Substitutions in an antibody Fv modelled against an Lcl C-terminal domain-containing protein

The target is a bacterial Lcl C-terminal domain-containing protein: MKRTLRTMLVMAIMIMITSACASQDRFIVHHGNGTVLDTKTNLMWAAKDNGSDVNWPGAKSYCENYYAGGFRDWRMPTKDELAGLYDAQQTREAPCAGNFNIHIVTDAIKTTCFGTWSSETRNADASLFDFVYGRQDWYLQTHTYGIRALPVRNNK

The starting Fv has heavy (HC) and light (LC) chains, each numbered sequentially: VH: EVQLVESGGGLVQPDGSLRLSCAVSGYSISSNFRWNWIRQTPGKGLEWVASVSYDGKTSYNPSVKGRITISRDGSKNTFYLQMNSLRAEDTAVYYCAKALGFLPRYAFDVWGQGTLVTVSS VL: DIQLTQSPSSLSASVGDRVTITCRASKSISDDGHNDLNWYQQKPGRAPKLLIYAASLLQSGVPSRFSGSGSGTHFTLTISSLQPEDFATYYCQQDSGGTVTFGQGTKVEIK

The two are predicted to dock like this:
């Protein structure tokens, strides 16, 4: 009887904790280690992009050498993973030149310009996601202007 | 702040030639974006004329193909519209403009003040 | 080769009125769920100013009383509460199908 009551109480507490987290916030910010969990996708993002223009090989290296939270499985996101951060109804000013609006779903992930490289390649081109228009496109891997690196990992 | 300033407009005789310039400041024309010429008349309204991208690729309105050439000089941070075999219908205010974003899209977010081209009869 | 027709050609309204301008495309300008239709404001003697891009996205620095909607062949620009500085001519513009075309314009006059 006491063991059964403790088990039901622990299950009730676990249910309330998970319900509170699920009902309150999609994005869980881990202050102090620079990571943000997206509970909708179970992906963990760097809390900010690299803050400067970077070509595709540089972005790939930046993401793969990232180590926030002590994790070593950081990678470049796919185009679809980046599209999952887009929300046309959210408008935020980009801090880079041109003073344009970007449409990222949360303030918790600091994106600093229009585009973020994604992992897909096509000959000399690589994919990026444009947060100004909410669209993927192809760009020469050697181009840098306005394009950032934003590491992601699978939350395990 | 990105700014565009047209120059080179004026009066020209039919079948003549004219070169318009667009001086760009606050951003390198070789860094990104598409750089455009758009003209406006009371009769035809606003008409896109030509585009050159940051990497030198060009495109033209079919109505002007063969007579009009867009070009750029990254060292002067300037792009140009060379107009040949001019006709009365080329009389317009010519604007230079910057397109927004990376993709082959033509939302024109920054415009010059315009320069008048008049083709006399 | 997409023609854009605006309606009305002109209108008069009072400060505070809700104003709606329509733009009809001769062919659908939707591409994979995206609508590449832009809206501009032009005052006499000045260059056009971008208000709305991709049908509904507000350009930086543009007041929130301006909004855009629509898809396919039917698009609208709405001014929720007209201000004295909003008297101008408004143009729609598409950038689909390999060419760029503009509507003929709608003149908005303040009573």
């Amino acid at each position: 009887m006491k063991r059964t009551l403790r088990t039901m109480l622990v299950m009730a507490i676990m249910i309330m904790i998970t319900s509170a987290c699920a009902s309150q916030d999609r994005f869980i910010v881990h202050h102090g280690n620079g990571t943000v969990l997206d509970t909708k996708t179970n992906l963990m993002w760097a809390a900010k992009d690299n803050g400067s223009d970077v070509n595709w090989p540089g972005a790939k290296s930046y993401c793969e050498n990232y180590y926030a939270g002590g994790f070593r499985d950081w990678r470049m996101p796919t185009k679809d993973e980046l599209a999952g951060l887009y929300d046309a109804q959210q408008t935020r000013e980009a801090p880079c030149a041109g003073n344009f609006n970007i449409h990222i779903v949360t303030d918790a992930i600091k994106t600093t310009c229009f585009g973020t490289w994604s992992s897909e390649t096509r000959n000399a081109d690589a994919s990026l996601f444009d947060f100004v228009y909410g669209r993927q496109d192809w760009y020469l891997q050697t181009h840098t202007y306005g394009i950032r690196a934003l590491p992601v990992r699978n939350n395990k | 702040e990105v700014q565009l300033v047209e120059s080179g407009g004026g009066l020209v005789q039919p079948d003549g030639s004219l070169r318009l310039s667009c001086a760009v400041s606050g951003y390198s024309i070789s860094s990104n974006f598409r750089w455009n010429w758009i003209r406006q008349t009371p009769g035809k309204g606003l008409e896109w004329v030509a585009s050159v991208s940051y990497d030198g690729k060009t495109s033209y309105n079919p109505s002007v193909k063969g007579r009009i050439t867009i070009s750029r000089d990254g060292s002067k941070n300037t792009f140009y519209l060379q107009m040949n075999s001019l006709r009365a219908e080329d009389t317009a205010v010519y604007y230079c403009a910057k397109a927004l974003g990376f993709l082959p899209r033509y939302a024109f977010d920054v415009w010059g003040q315009g320069t008048l081209v008049t083709v006399s009869s | 080769d997409i023609q854009l027709t605006q309606s009305p050609s002109s209108l008069s309204a009072s400060v505070g009125d809700r104003v709606t301008i329509t733009c009809r495309a001769s062919k659908s300008i939707s591409d994979d769920g995206h609508n590449d239709l832009n809206w501009y404001q032009q005052k006499p003697g000045r260059a056009p100013k971008l208000l709305i891009y991709a049908a509904s996205l507000l350009q930086s620095g543009v007041p929130s009383r301006f909004s855009g909607s629509g898809s396919g062949t039917h698009f609208t620009l709405t001014i929720s509460s007209l201000q004295p500085e909003d008297f101008a001519t408004y143009y729609c513009q598409q950038d689909s199908g390999g060419t760029v075309t503009f509507g003929q314009g709608t003149k908005v006059e303040i009573k």

All structures and binding changes here are computed predictions, not measurements.

Step 1 introduces HC Tyr54Leu + HC Arg105Asn + LC Asp31Leu, and in silico affinity falls far below that of the starting design, the first incumbent. In the incumbent, HC Tyr54 in CDR-H2 hydrogen-bonds to target His143, and HC Arg105 in CDR-H3 lies against target Tyr133. Shortening them may forfeit both contacts, but the variant cannot be placed reliably.

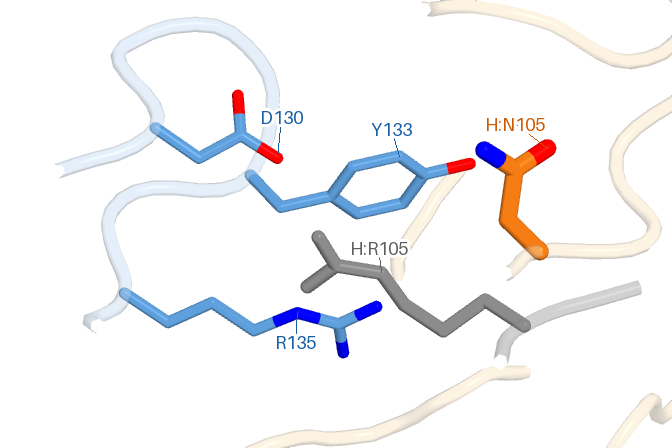
HC Arg105Asn near target Asp130, Tyr133 and Arg135, with the old side chain gray, the new one orange and target residues blue. These views use one predicted model apiece and draw its polar contacts as dashes; only those that persist from model to model count as bonds in the text.

In step 2, if HC Tyr54Asp + HC Phe102Tyr + HC Leu103Asn + LC Ser60Ala is introduced, binding is predicted to weaken greatly. No dependable complex emerges. HC Phe102 in CDR-H3 normally nestles among target Phe114, Leu128, Tyr139 and Ile147, a largely nonpolar patch that may suit a hydroxyl poorly.

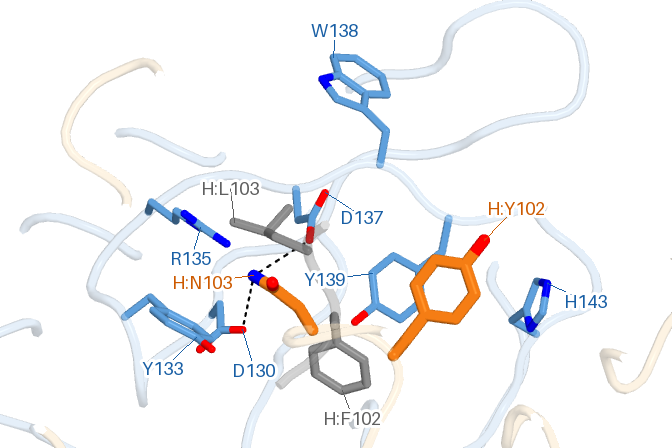
HC Phe102Tyr + HC Leu103Asn near target Asp130, Arg135, Asp137 and Tyr139.

The computed binding call for step 3, LC Leu57Arg, is a large loss. This CDR-L2 leucine rests on target Ala88, and its replacement alone leaves the binding mode unresolved. A long, charged side chain probably fits this small nonpolar contact badly.

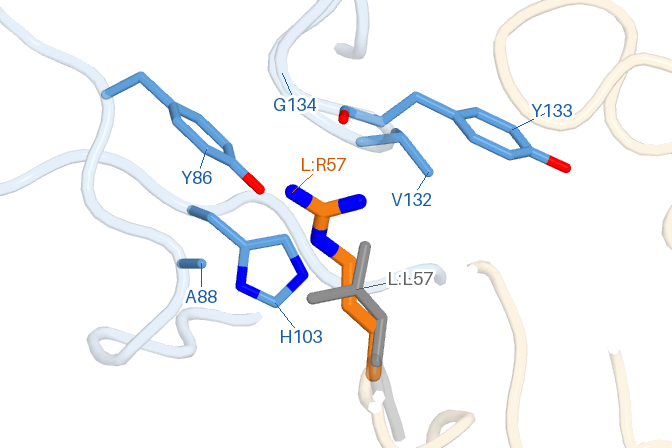
LC Leu57Arg overlaid on the earlier pose, near target Tyr86, Ala88 and His103.

In step 4, introducing HC Ser30Gly + HC Ser31His + HC Gly101Ser + LC Tyr53Pro leaves predicted affinity about unchanged, and the incumbent stays. The LC framework tyrosine gives up hydrogen bonds to target His103 and the Val132 backbone, along with packing against Val132 and Tyr133. HC Ser101 may compensate by hydrogen-bonding to target Asp130 and contacting Tyr133.

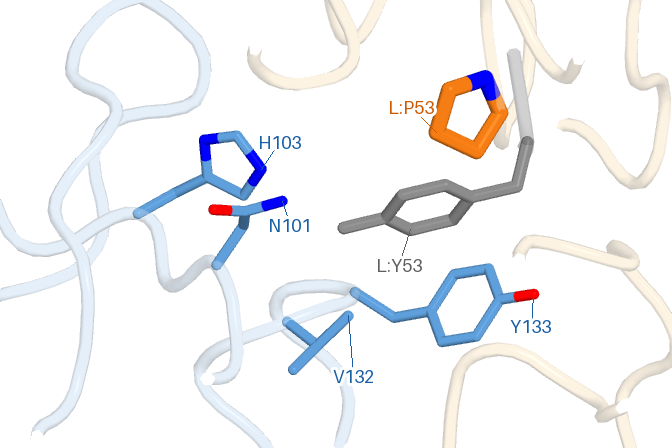
LC Tyr53Pro near target His103, Val132 and Tyr133.

Step 5, HC Arg105Lys + HC Ala107Trp + LC His34Lys + LC Gly97Asn, likely makes a far looser binder, with no trustworthy pose. LC His34 in CDR-L1 sits against target Arg135, which could repel a lysine. Tryptophan may also crowd target Tyr133, which HC Ala107 only grazes.

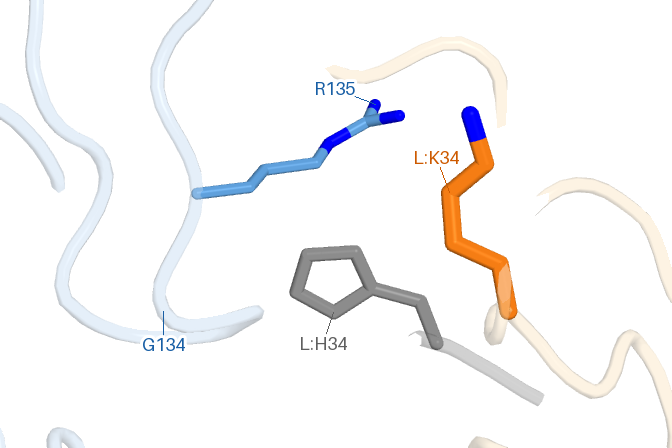
LC His34Lys near target Gly134 and Arg135.

Step 6 tests HC Asn32Arg + LC Asp36Lys + LC Tyr53Phe, and in silico affinity declines sharply. The variant's placement is uncertain. In the incumbent, HC Asn32 hydrogen-bonds to target Tyr139 and the Tyr145 backbone, and LC Asp36 forms a salt bridge with target Arg135. Reversing that charge plausibly turns attraction into repulsion.

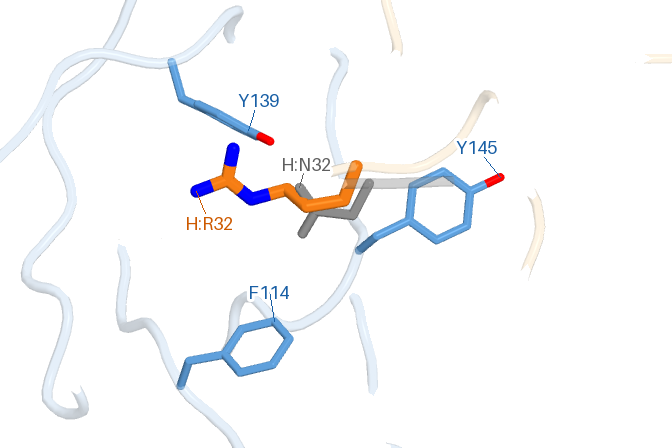
HC Asn32Arg overlaid on the earlier pose, near target Phe114, Tyr139 and Tyr145.

If step 7's HC Phe102Tyr + HC Leu103His + HC Pro104Gln is introduced, binding is expected to weaken. HC Tyr102 hydrogen-bonds to target Asp130 and Asp137 but no longer reaches Leu128 or Ile147. HC His103 loses the leucine's packing against target Arg135 and only brushes Asp137. The new polar bonds apparently do not repay the lost packing.

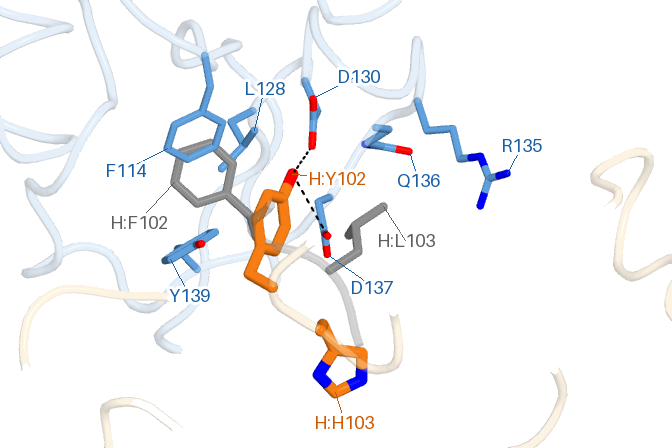
HC Phe102Tyr + HC Leu103His near target Phe114, Leu128, Asp130 and Asp137.

For step 8, HC Ser31Lys + HC Gly101Arg + LC Tyr53Phe, the computed call is a large loss, with no settled binding mode. HC Gly101 lies close to target Asp130 and Tyr133, where there may be room for serine but not arginine. The missing LC Tyr53 hydroxyl is a less convincing sole cause, since step 4 tolerates its loss.

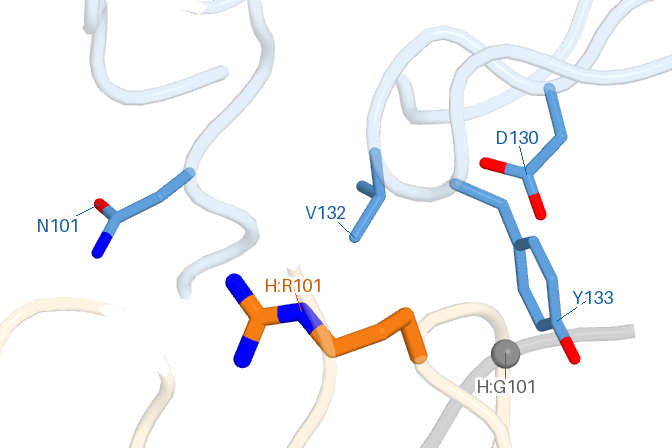
HC Gly101Arg near target Asp130, Val132 and Tyr133.

In step 9, introducing HC Phe33Ile + HC Leu100Glu + HC Leu103Glu + HC Pro104Thr greatly decreases predicted affinity, and no credible pose results. HC Leu100 covers target Val132 and Tyr133, while HC Leu103 adjoins target Arg135 and Asp137. Glutamates would put charge on a nonpolar contact and beside an aspartate, probably at a cost.

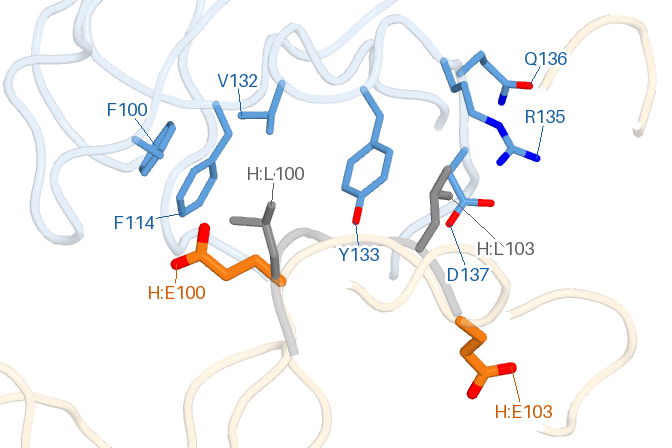
HC Leu100Glu + HC Leu103Glu overlaid on the earlier pose, near target Val132, Tyr133, Arg135 and Asp137.

Step 10, HC Tyr54Pro + HC Lys57Thr + HC Arg105Leu + LC Asp95Gly, likely yields a much looser binder whose position is unresolved. Removing the like charge of HC Arg105 near target Arg135 does not rescue the set. As in step 1, HC Tyr54 changes too, so their effects cannot be separated.

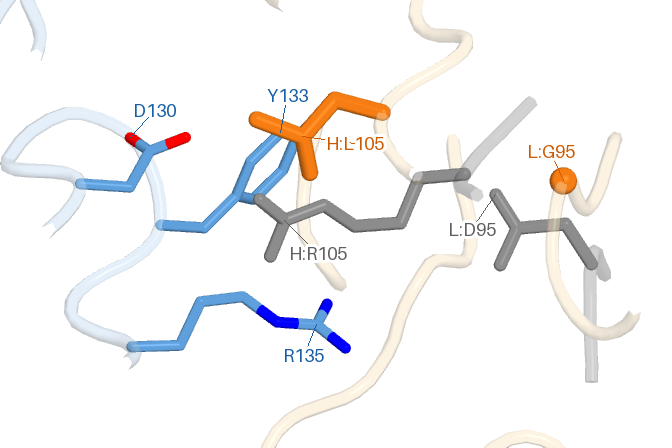
HC Arg105Leu + LC Asp95Gly near target Asp130, Tyr133 and Arg135.

Step 11 introduces HC Ser31Asn + LC Ile29Val + LC Leu58Ser + LC Ser96Tyr; in silico affinity improves, and the variant becomes the incumbent. HC Asn31 still rests on target Tyr145, and LC Ser58 keeps the backbone hydrogen bond to target Asn101. The other substituted residues make no lasting target contact. LC Gln59 gains a hydrogen bond to the target Asn99 backbone, which may help, although HC Phe33 leaves target Phe114 and HC Leu103 leaves target Arg135.

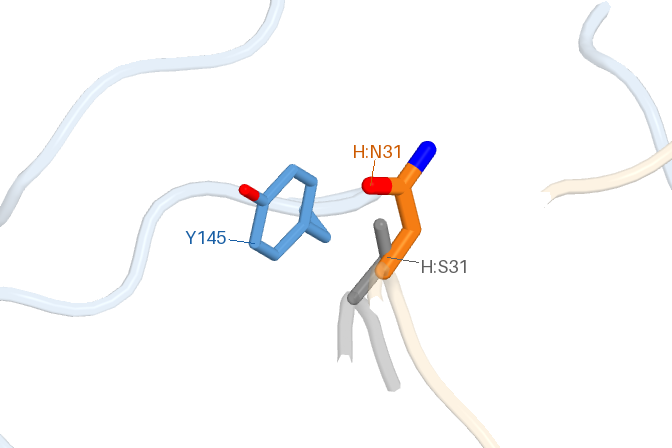
HC Ser31Asn beside target Tyr145.

In step 12, if HC Phe102Ile + LC Ser60Val + LC Thr99Pro is introduced, binding is predicted to improve, and all three are carried forward. HC Ile102 retains target Phe114, Tyr139 and Ile147, adding Leu128 and a backbone hydrogen bond to Tyr139. LC Val60 extends the serine's contact with target Phe100 to Glu93 and Asn99, while LC Pro99 stays off the target. Both packing contacts lost in step 11 return, though LC His34 loses a hydrogen bond to target Arg135. Branched nonpolar side chains appear to fit both patches, but neither is tested alone.

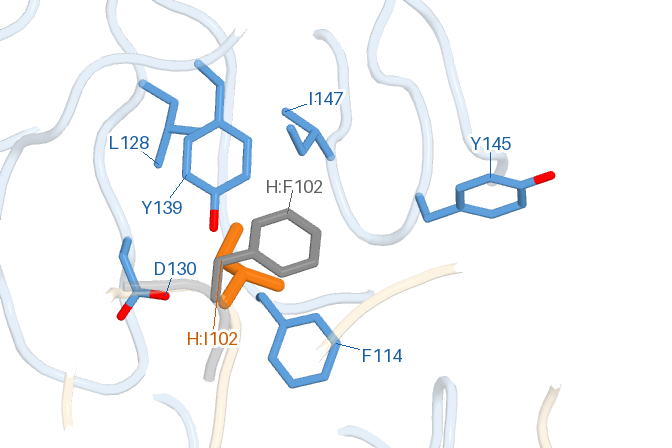
HC Phe102Ile among target Phe114, Leu128, Tyr139 and Ile147.

The computed call for step 13, HC Arg34Tyr, is a gain, making this the incumbent. Neither residue at this CDR-H1 position holds a contact with the target, but HC Ile102 now also reaches target Tyr145. The effect is presumably indirect, perhaps through support of CDR-H3.

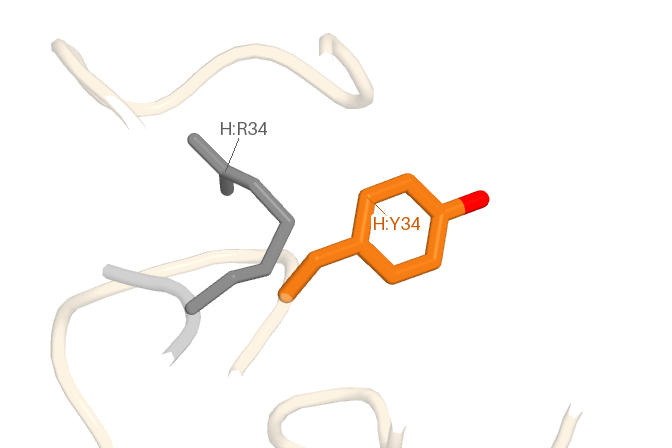
HC Arg34Tyr, with no target residue close enough to draw.

In step 14, introducing HC Leu100Tyr + HC Ile102Ser + LC His34Asp greatly decreases predicted affinity, and the pose shifts. HC Tyr100 gains a hydrogen bond to target Asp130, and LC Asp34 a salt bridge with target Arg135. However, HC Ser102 loses the isoleucine's hold on target Phe114, Tyr139, Tyr145 and Ile147, and HC Tyr27 and HC Leu103 also lose packing. Vacating the nonpolar patch probably outweighs the polar gains.

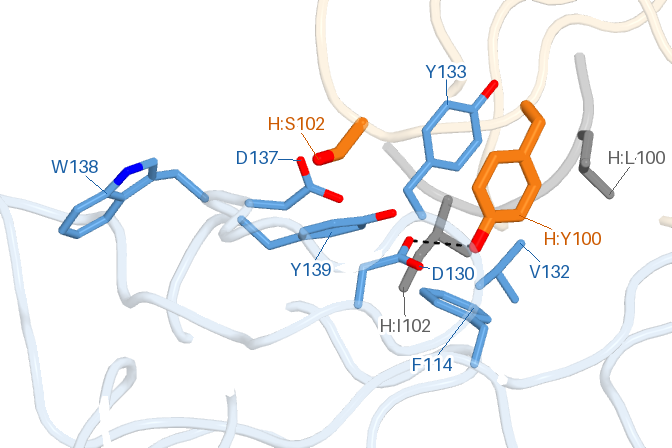
HC Leu100Tyr + HC Ile102Ser near target Phe114, Asp130, Tyr133 and Tyr139.

Step 15, HC Phe33Ile + HC Leu103Ser + LC Val60Tyr, likely makes a looser binder. HC Phe33, by now against target Tyr139, gives way to an isoleucine without lasting contact, and HC Ser103 keeps target Tyr133 but loses Asp130. These losses seem to outweigh LC Tyr60 reaching target Asn101, HC Tyr54 hydrogen-bonding to target His143 and HC Arg105 forming a salt bridge with target Asp137.

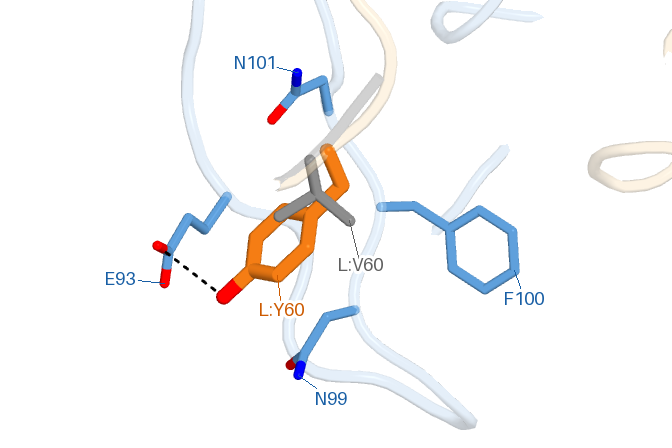
LC Val60Tyr near target Glu93, Asn99, Phe100 and Asn101.

Step 16 tests HC Asn31Leu + HC Phe33Leu + HC Ile102Val + LC Ala54Trp, and in silico affinity drops steeply, leaving no reliable complex. Smaller side chains at HC 33 and HC 102 may underfill the surface around target Tyr139, while tryptophan may collide with target Tyr133, which LC Ala54 only skims.

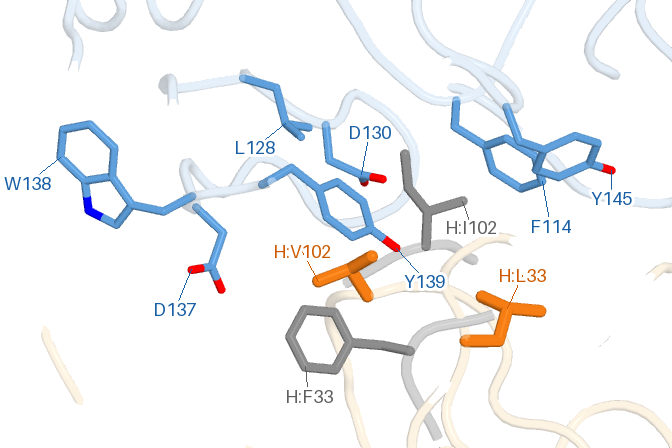
HC Ile102Val + HC Phe33Leu overlaid on the earlier pose, near target Phe114, Leu128, Tyr139 and Tyr145.

The best design is that of step 13, which also carries the substitutions of steps 11 and 12. It has a confidently modelled interface and is predicted to bind far better than the start: VH: EVQLVESGGGLVQPDGSLRLSCAVSGYSISNNFYWNWIRQTPGKGLEWVASVSYDGKTSYNPSVKGRITISRDGSKNTFYLQMNSLRAEDTAVYYCAKALGILPRYAFDVWGQGTLVTVSS VL: DIQLTQSPSSLSASVGDRVTITCRASKSVSDDGHNDLNWYQQKPGRAPKLLIYAASLSQVGVPSRFSGSGSGTHFTLTISSLQPEDFATYYCQQDYGGPVTFGQGTKVEIK

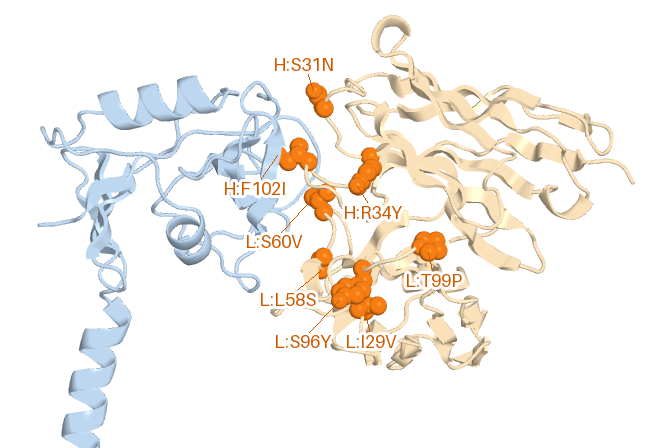
The final complex, with the target pale blue, the binder pale orange and side chains that differ from the start as orange spheres.

The predictions favor nonpolar packing centered on HC 102, where isoleucine meets target Phe114, Tyr139, Tyr145 and Ile147. Aromatic HC Tyr27, Phe33 and Tyr54, together with HC Asn31, flank those target tyrosines, and HC Tyr34 seems to help indirectly. Leucines at HC 100 and 103, with HC Arg105 and the apparently replaceable LC Tyr53, cover the target Val132–Tyr133 loop. Target Arg135 is paired with acidic LC Asp36. CDR-L2 supplies LC Leu57 against target Ala88 and His103, a backbone hydrogen bond from LC 58 to target Asn101, and LC Val60 against target Phe100.

The predictions disfavor arginine at LC 57. Less certainly, because these substitutions come in groups, they disfavor polar residues at HC 102 and 103, loss of the HC Phe33 ring, lysines facing target Arg135, and bulk at HC 101, HC 107 or LC 54. Added hydrogen bonds and salt bridges do not appear to make up for lost packing around HC 102 and 103.